Biochemist: The target is an HPr family phosphocarrier protein from an Oscillospiraceae bacterium: MTIRFASVNDIKEFVSIATVQPFSIRVDDGEHCVNATSFMEMCTLDFRKPLAVDAGSAENEAQLALAAQNYIAS

The starting binder is an antibody Fv: VH: EVQLQESGPSLVKPSQTLSLTCSVTGDSVTSNLRNWIRKFPGNKLEYMGYISPRGRTAYNPSLESRISITRDTSKNQYYLQLNSVTTEDTATYFCARLDMFLKSFYWGQGTTLTVSS VL: QAVVTQESALTTSPGETVTLTCRSSTGAITEDQTVNWVQEKPDHLFTGLIGGISNRVPGVPARFSGSLIGDKAALTITGAQTEDEAIYFCALSSGGLFVFGGGTKLTVL

Predicted starting complex, target first:
Amino acid sequence: MTIRFASVNDIKEFVSIATVQPFSIRVDDGEHCVNATSFMEMCTLDFRKPLAVDAGSAENEAQLALAAQNYIAS
Amino acid sequence: EVQLQESGPSLVKPSQTLSLTCSVTGDSVTSNLRNWIRKFPGNKLEYMGYISPRGRTAYNPSLESRISITRDTSKNQYYLQLNSVTTEDTATYFCARLDMFLKSFYWGQGTTLTVSS
Amino acid sequence: QAVVTQESALTTSPGETVTLTCRSSTGAITEDQTVNWVQEKPDHLFTGLIGGISNRVPGVPARFSGSLIGDKAALTITGAQTEDEAIYFCALSSGGLFVFGGGTKLTVL
Repeated sequence: MTIRFASVNDIKEFVSIATVQPFSIRVDDGEHCVNATSFMEMCTLDFRKPLAVDAGSAENEAQLALAAQNYIAS
Repeated sequence: EVQLQESGPSLVKPSQTLSLTCSVTGDSVTSNLRNWIRKFPGNKLEYMGYISPRGRTAYNPSLESRISITRDTSKNQYYLQLNSVTTEDTATYFCARLDMFLKSFYWGQGTTLTVSS
Repeated sequence: QAVVTQESALTTSPGETVTLTCRSSTGAITEDQTVNWVQEKPDHLFTGLIGGISNRVPGVPARFSGSLIGDKAALTITGAQTEDEAIYFCALSSGGLFVFGGGTKLTVL
């Protein structure tokens, strides 16, 4: 799925939500692919771009999407 | 110095609504995930739910029909409301911060609440 | 919904190494999950010890360490001390929330 952040508070939100998920979540801006549970790694991404999210399975992606609906881009 | 302090009544009657406050100092209530956890007599812990930095909530399914977690960012506080309480809701209630860097809980001191006629 | 299982009680002696474990009913605990270890001392004094799998909270003594051992999460106390007598809980990320184990009462004699 694809997500977009408007502010650093959106990053804090996503890292917090990712931390409580029982599966691996990686986020990719086309240059860097990082662990969604690491705030410091997430801050290395280019937030002007839509970000690709890999949660490992369609079931995991659906669970993450419910928790983080406000950030999902089409 | 980060501090979390629970406050509220120590006694509530069955069928009433339990309302607790967590006062946060030394940190913004929006900087991390804010949680409510309770400990029953007999040493069982139950994770109740959270409010996120942006105000999104998630609740333990066993409580979902009765629980509400809210906050007031201007007072740097967040709140627990539990409706329709029974004697089974007698517990010590804790607010807790989940640190986004260490992934650890930072706990308040807890407040004991008894549900009794 | 996961059930998290811990030893109900363990006894050790000062200076010995003791390992407490945390097991999930849904399968092996892996690096993909968030594991917490928490110490409870009398009068509901809860202190976070470990976050993630192995991140020691600042101020927690170095004798406490967290790890994965086989399918379980583990809290190891290397050189236990009498003040380590407490109840230890693990919490595991599950279903987008946390689930606590039943706690382990550690006795240091």

Where do they meet?

Structural biologist: Binder residues are marked HC for heavy chain or LC for light chain, and numbering is sequential along each chain. The HC loops meet a target helix around Glu13 and Ser16, reaching also to Phe39 and Asn70. The LC loops cover target Thr19, Val20 and the following loop, through Ser24. All structures and binding effects here are computed estimates, untested by experiment.

Biochemist: The first trial puts glutamine in place of HC Pro53, which rests against target Glu13 and Ser16. What's the likely effect?

Structural biologist: A predicted gain in binding, so this becomes the running best. Glutamine still lies against target Glu13 and adds hydrogen bonds to Ser16 and the Lys12 backbone. Its amide probably satisfies polar groups that proline cannot.

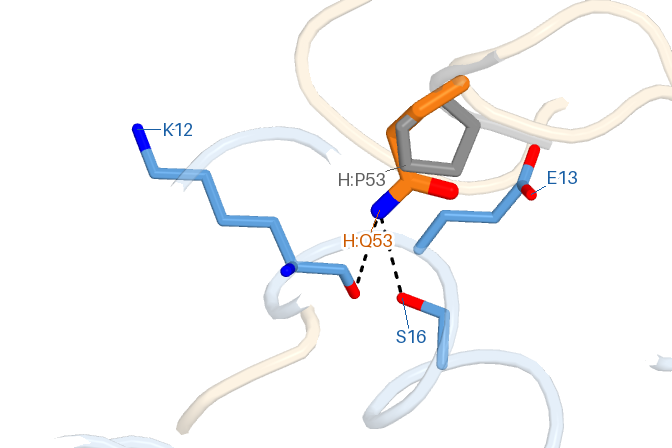
Glutamine (orange) in place of HC Pro53 (gray), with target Lys12, Glu13 and Ser16 in blue. The close-ups each come from a single predicted structure, whose polar contacts are dashed; the discussion ignores those that don't recur across predictions.

Biochemist: Next come lysine in place of HC Tyr50, which grazes target Ile17 and Val20, and serine in place of HC Lys103, which contacts target Thr19 and Thr37 and hydrogen-bonds to the latter's backbone. Is affinity better than the running best's?

Structural biologist: No, predicted affinity is much poorer, and no reliable pose emerges. A charge near hydrophobic residues could hurt, as could serine's shorter reach, but the two can't be separated.

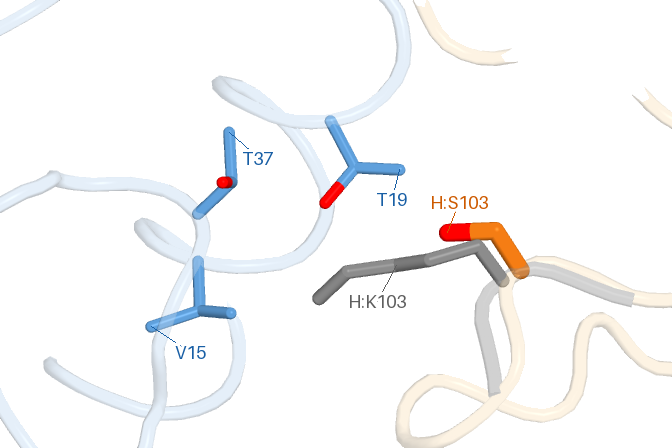
Serine in place of HC Lys103, overlaid on the earlier pose, with target Val15, Thr19 and Thr37.

Biochemist: LC Asp32 touches target Phe23 and Ser24, sharing a backbone hydrogen bond with Phe23, while LC Gln33 touches target Pro22. Would serine in place of Asp32 and isoleucine in place of Gln33 be a gain or a loss?

Structural biologist: A computed gain, and both carry forward. They touch the same residues, though the backbone bond goes. Isoleucine may suit the nonpolar proline ring better, or shedding a charge beside phenylalanine may help.

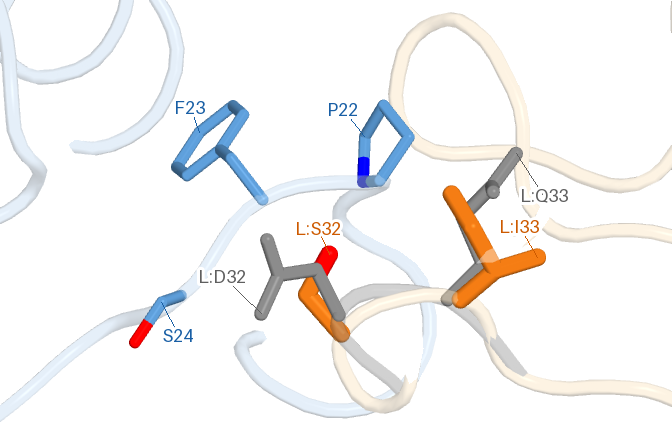
Serine and isoleucine in place of LC Asp32 and Gln33, with target Pro22, Phe23 and Ser24.

Biochemist: Say we put glutamate in place of HC Arg56 and leucine in place of LC Ser94. The arginine currently contacts target Gln69 and hydrogen-bonds to Asn70; the serine skims target Val20 and Pro22. Gain, loss, or no real change?

Structural biologist: A predicted loss. Glutamate keeps the Asn70 bond but leaves Gln69, leucine remains peripheral, and LC Ser32 gains a bond to the target Pro22 backbone. Losing arginine's reach or positive charge may be the cost.

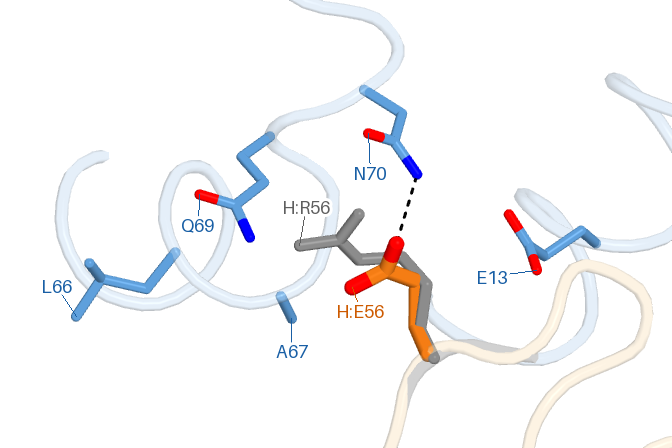
Glutamate in place of HC Arg56, with target Glu13, Gln69 and Asn70.

Biochemist: What's the likely effect of tyrosine in place of HC Leu98, which brushes target Thr19 and Val20, plus lysine in place of LC Ser93, which sits against that same valine?

Structural biologist: A large loss is expected, with no trustworthy pose to inspect. Both substitutions add bulk near target Val20, so crowding is plausible.

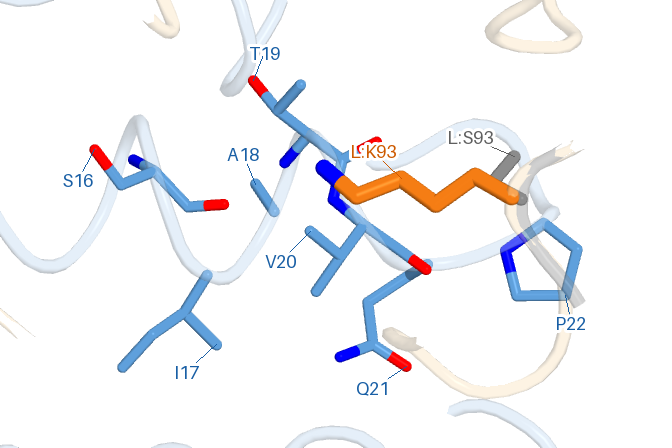
Lysine in place of LC Ser93, overlaid on the earlier pose, with target Ser16 through Pro22.

Biochemist: LC Phe98 also packs against target Val20, which LC Leu97 only just reaches. Does phenylalanine in place of Leu97, with aspartate in place of Phe98, improve affinity?

Structural biologist: No, modelled affinity is far poorer. Aspartate finds no lasting contact, and the new phenylalanine merely grazes target Pro22 and Gln63. The HC gains packing on target Ser16, Ile17 and Val20, but HC Lys103 loses a hydrogen bond to target Thr19, and LC Ser32 leaves target Phe23 and Ser24. Trading the valine's aromatic cover for a charge is probably unfavorable.

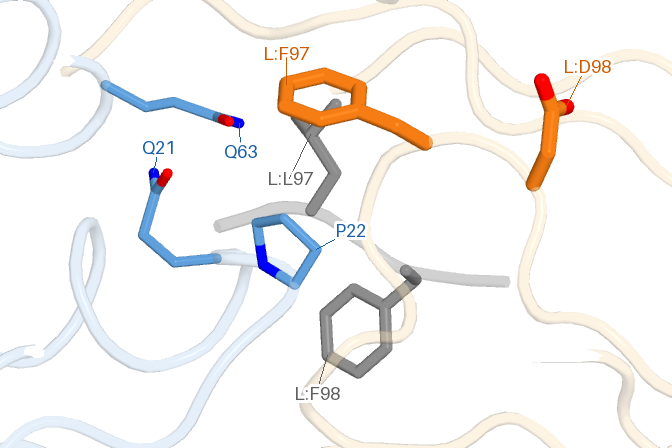
Phenylalanine and aspartate in place of LC Leu97 and Phe98, with the old binder overlaid on the new pose beside target Gln21, Pro22 and Gln63.

Biochemist: At those same positions beside target Val20, would valine in place of LC Leu97 and histidine in place of LC Phe98 be a gain or a loss?

Structural biologist: A large predicted loss, and the binder's placement is uncertain. Histidine keeps a ring but is smaller and more polar. Both trials fit a need for hydrophobic packing at LC position 98, though neither isolates it.

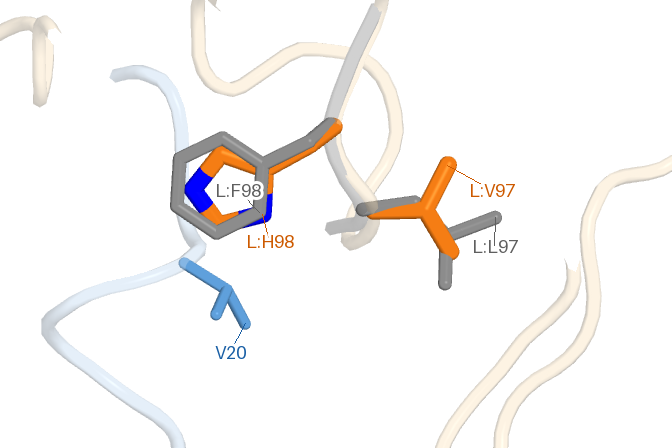
Valine and histidine in place of LC Leu97 and Phe98, with target Val20.

Biochemist: Say we put isoleucine in place of HC Arg54 and glutamine in place of HC Arg56. Arg54 forms a salt bridge with target Asp10 and meets Glu13 through packing and a backbone hydrogen bond; Arg56 holds target Gln69 and Asn70. Gain, loss, or no real change?

Structural biologist: A large computed loss. Isoleucine touches target Glu13 and Asn70 without those polar bonds, and glutamine makes only glancing contacts. Giving up polar interactions at both positions may be too costly.

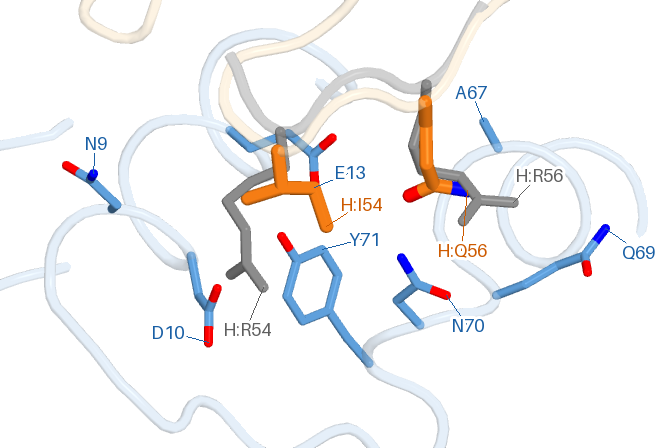
Isoleucine and glutamine in place of HC Arg54 and Arg56, with target Asp10, Glu13, Gln69 and Asn70.

Biochemist: What should we expect from isoleucine in place of both HC Leu33, which contacts target Ser16, and LC Ser32, which contacts target Phe23 and Ser24?

Structural biologist: Much weaker predicted binding. Both keep their partners, and HC Tyr50 even gains packing against target Val20, so the contacts don't explain this result.

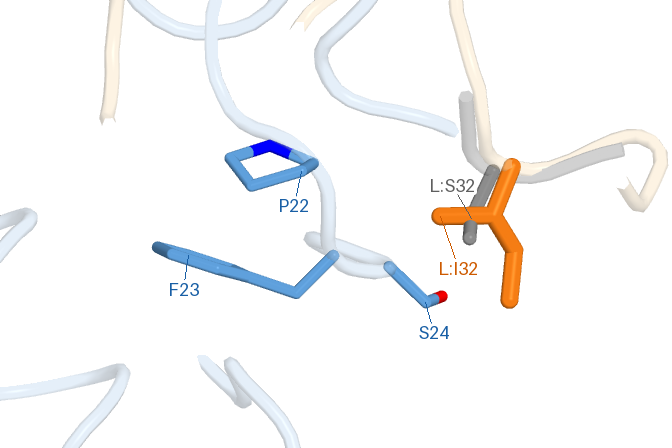
Isoleucine in place of LC Ser32, with target Pro22, Phe23 and Ser24.

Biochemist: LC Ile33 leans on target Pro22, and LC Ser93 on target Val20. Does serine in place of Ile33, with glutamine in place of Ser93, beat the running best's affinity?

Structural biologist: No, it is predicted to be far poorer. Glutamine hydrogen-bonds to the target backbone at Thr19 and Gln21 and packs along Val20 through Pro22. However, the new serine makes no stable contact, and LC Ser32 loses target Phe23. The added bonds may not repay the lost nonpolar packing.

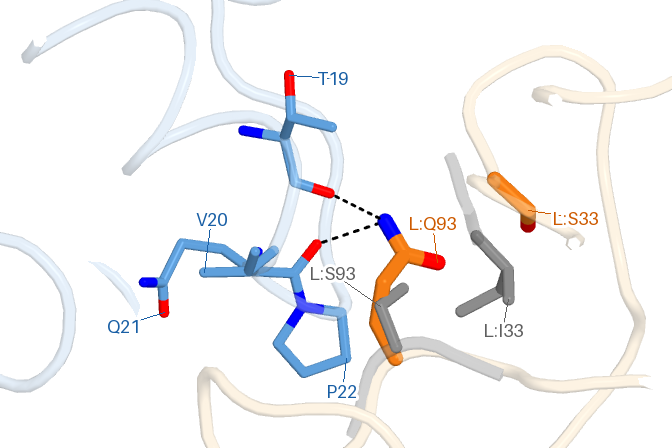
Serine and glutamine in place of LC Ile33 and Ser93, with target Thr19 through Pro22.

Biochemist: In the running best, HC Gln53 contacts target Glu13 and hydrogen-bonds to Ser16. Would phenylalanine in place of Gln53 be a gain or a loss?

Structural biologist: A large modelled loss. Phenylalanine lies against target Lys12 and Glu13, with a backbone hydrogen bond to Glu13, but the Ser16 bond disappears. Like proline, it has no polar side-chain group, which probably explains why glutamine outperforms both.

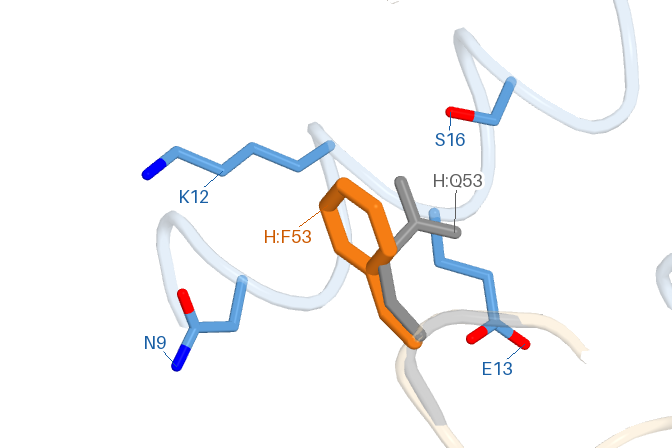
Phenylalanine in place of HC Gln53, with target Lys12, Glu13 and Ser16.

Biochemist: Suppose we put tyrosine in place of HC Phe101, which meets target Phe39, and arginine in place of LC Ser93, against target Val20. Gain, loss, or no real change?

Structural biologist: A large predicted loss, without a dependable pose. Lysine, glutamine and arginine at LC position 93 all accompany steep losses, suggesting limited room, though each comes with another substitution.

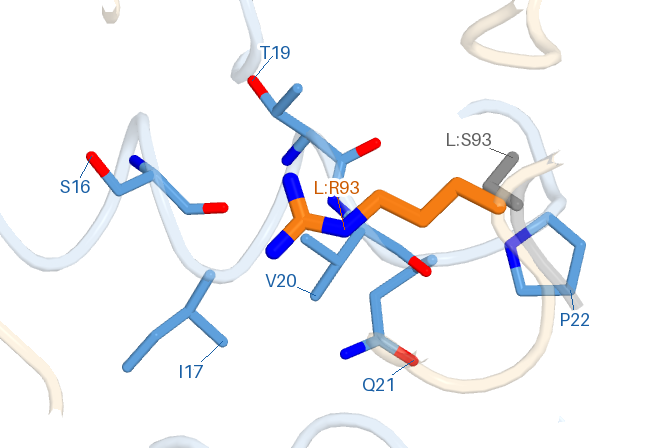
Arginine in place of LC Ser93, overlaid on the earlier pose, with target Thr19 through Pro22.

Biochemist: What's the likely effect of histidine in place of LC Ser32, beside target Phe23 and Ser24, plus valine in place of LC Gly96, which skims target Val20 through Pro22 and Gln63?

Structural biologist: Binding is expected to weaken. Histidine keeps serine's partners, while valine has no consistent contact. LC Ser93 gains a hydrogen bond to the target Gln21 backbone, and HC Lys103 loses its bond to target Thr19. The larger residues may shift how the loops sit.

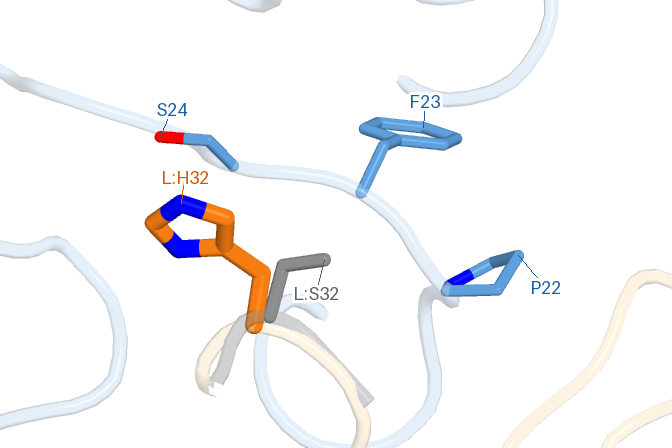
Histidine in place of LC Ser32, with target Pro22, Phe23 and Ser24.

Biochemist: Take tyrosine in place of that lightly engaged LC Gly96, and histidine in place of HC Arg56, the partner of target Gln69 and Asn70. Is affinity better?

Structural biologist: No, computed affinity is much poorer. Tyrosine contacts target Gln63, Leu66 and Ala67 and bonds to the Gln63 backbone, while histidine touches only Ala67. Arginine's reach or glycine's flexibility may matter more than the added contact.

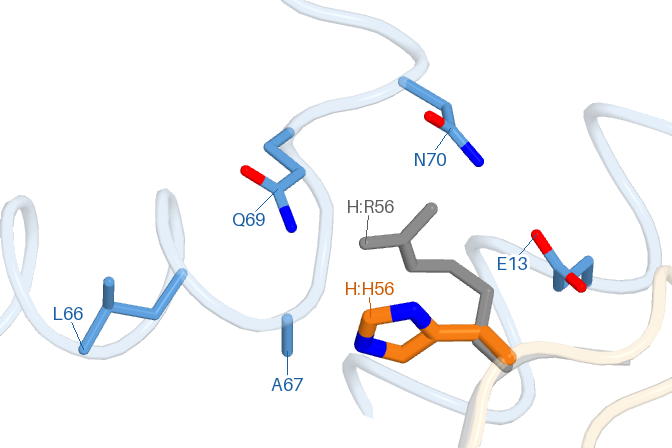
Histidine in place of HC Arg56, with target Ala67, Gln69 and Asn70.

Biochemist: HC Ser52 and HC Arg54 both touch and hydrogen-bond to target Glu13, and the arginine pairs with target Asp10. Would threonine in place of Ser52 and serine in place of Arg54 be a gain or a loss?

Structural biologist: A predicted gain, and both are kept. Threonine retains the Glu13 contacts and adds packing against target Ile17. Serine bonds to Glu13 through both backbone and side chain. Together these apparently outweigh losing the salt bridge and the HC Lys103 bond to target Thr19. Unlike the earlier isoleucine, serine offers the glutamate a hydroxyl.

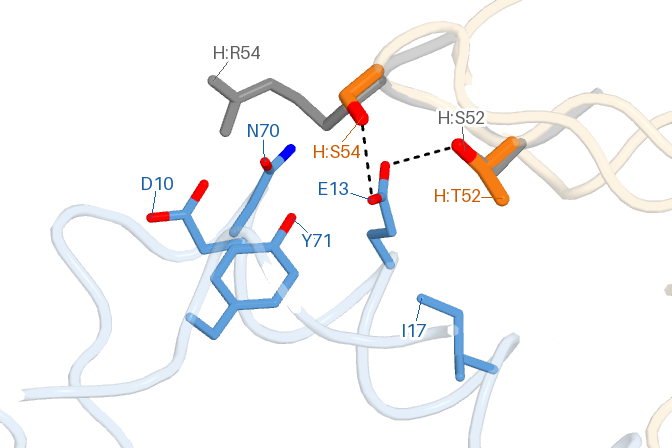
Threonine and serine in place of HC Ser52 and Arg54, with target Asp10, Glu13 and Ile17.

Biochemist: Which design is best overall?

Structural biologist: That one, carrying HC Thr52, Gln53 and Ser54 with LC Ser32 and Ile33. Its interface is confidently modelled, and its predicted binding is far better than the starting design's: VH: EVQLQESGPSLVKPSQTLSLTCSVTGDSVTSNLRNWIRKFPGNKLEYMGYITQSGRTAYNPSLESRISITRDTSKNQYYLQLNSVTTEDTATYFCARLDMFLKSFYWGQGTTLTVSS VL: QAVVTQESALTTSPGETVTLTCRSSTGAITESITVNWVQEKPDHLFTGLIGGISNRVPGVPARFSGSLIGDKAALTITGAQTEDEAIYFCALSSGGLFVFGGGTKLTVL

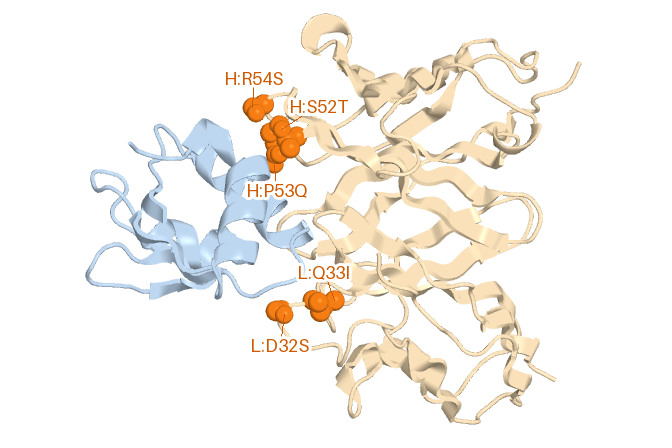
The final complex, with the target pale blue, the binder pale orange and the changed side chains as orange spheres.

Biochemist: So what does this target want from a binder?

Structural biologist: The predictions favor hydrogen-bonding side chains at HC positions 52 to 54, facing target Glu13 and Ser16: small hydroxyl residues flanking a glutamine, the only retained substitution assessed alone. They also favor keeping HC Arg56, which ends up bonding to the target backbone at Leu66 and Ala67.

Elsewhere they favor hydrophobic cover, with LC Ile33 on target Pro22 and LC Phe98 and HC Tyr50 on target Val20, alongside small residues at LC positions 32, 93 and 96. The best design also retains HC Leu33 on target Ser16, HC Met100 and Phe101 on target Phe39, and HC Lys103 and LC Thr34 on target Thr19.

They disfavor added charge or bulk around target Val20 and nonpolar side chains at HC positions 53 and 54. Most of these preferences rest on paired substitutions, so each position's share remains an inference.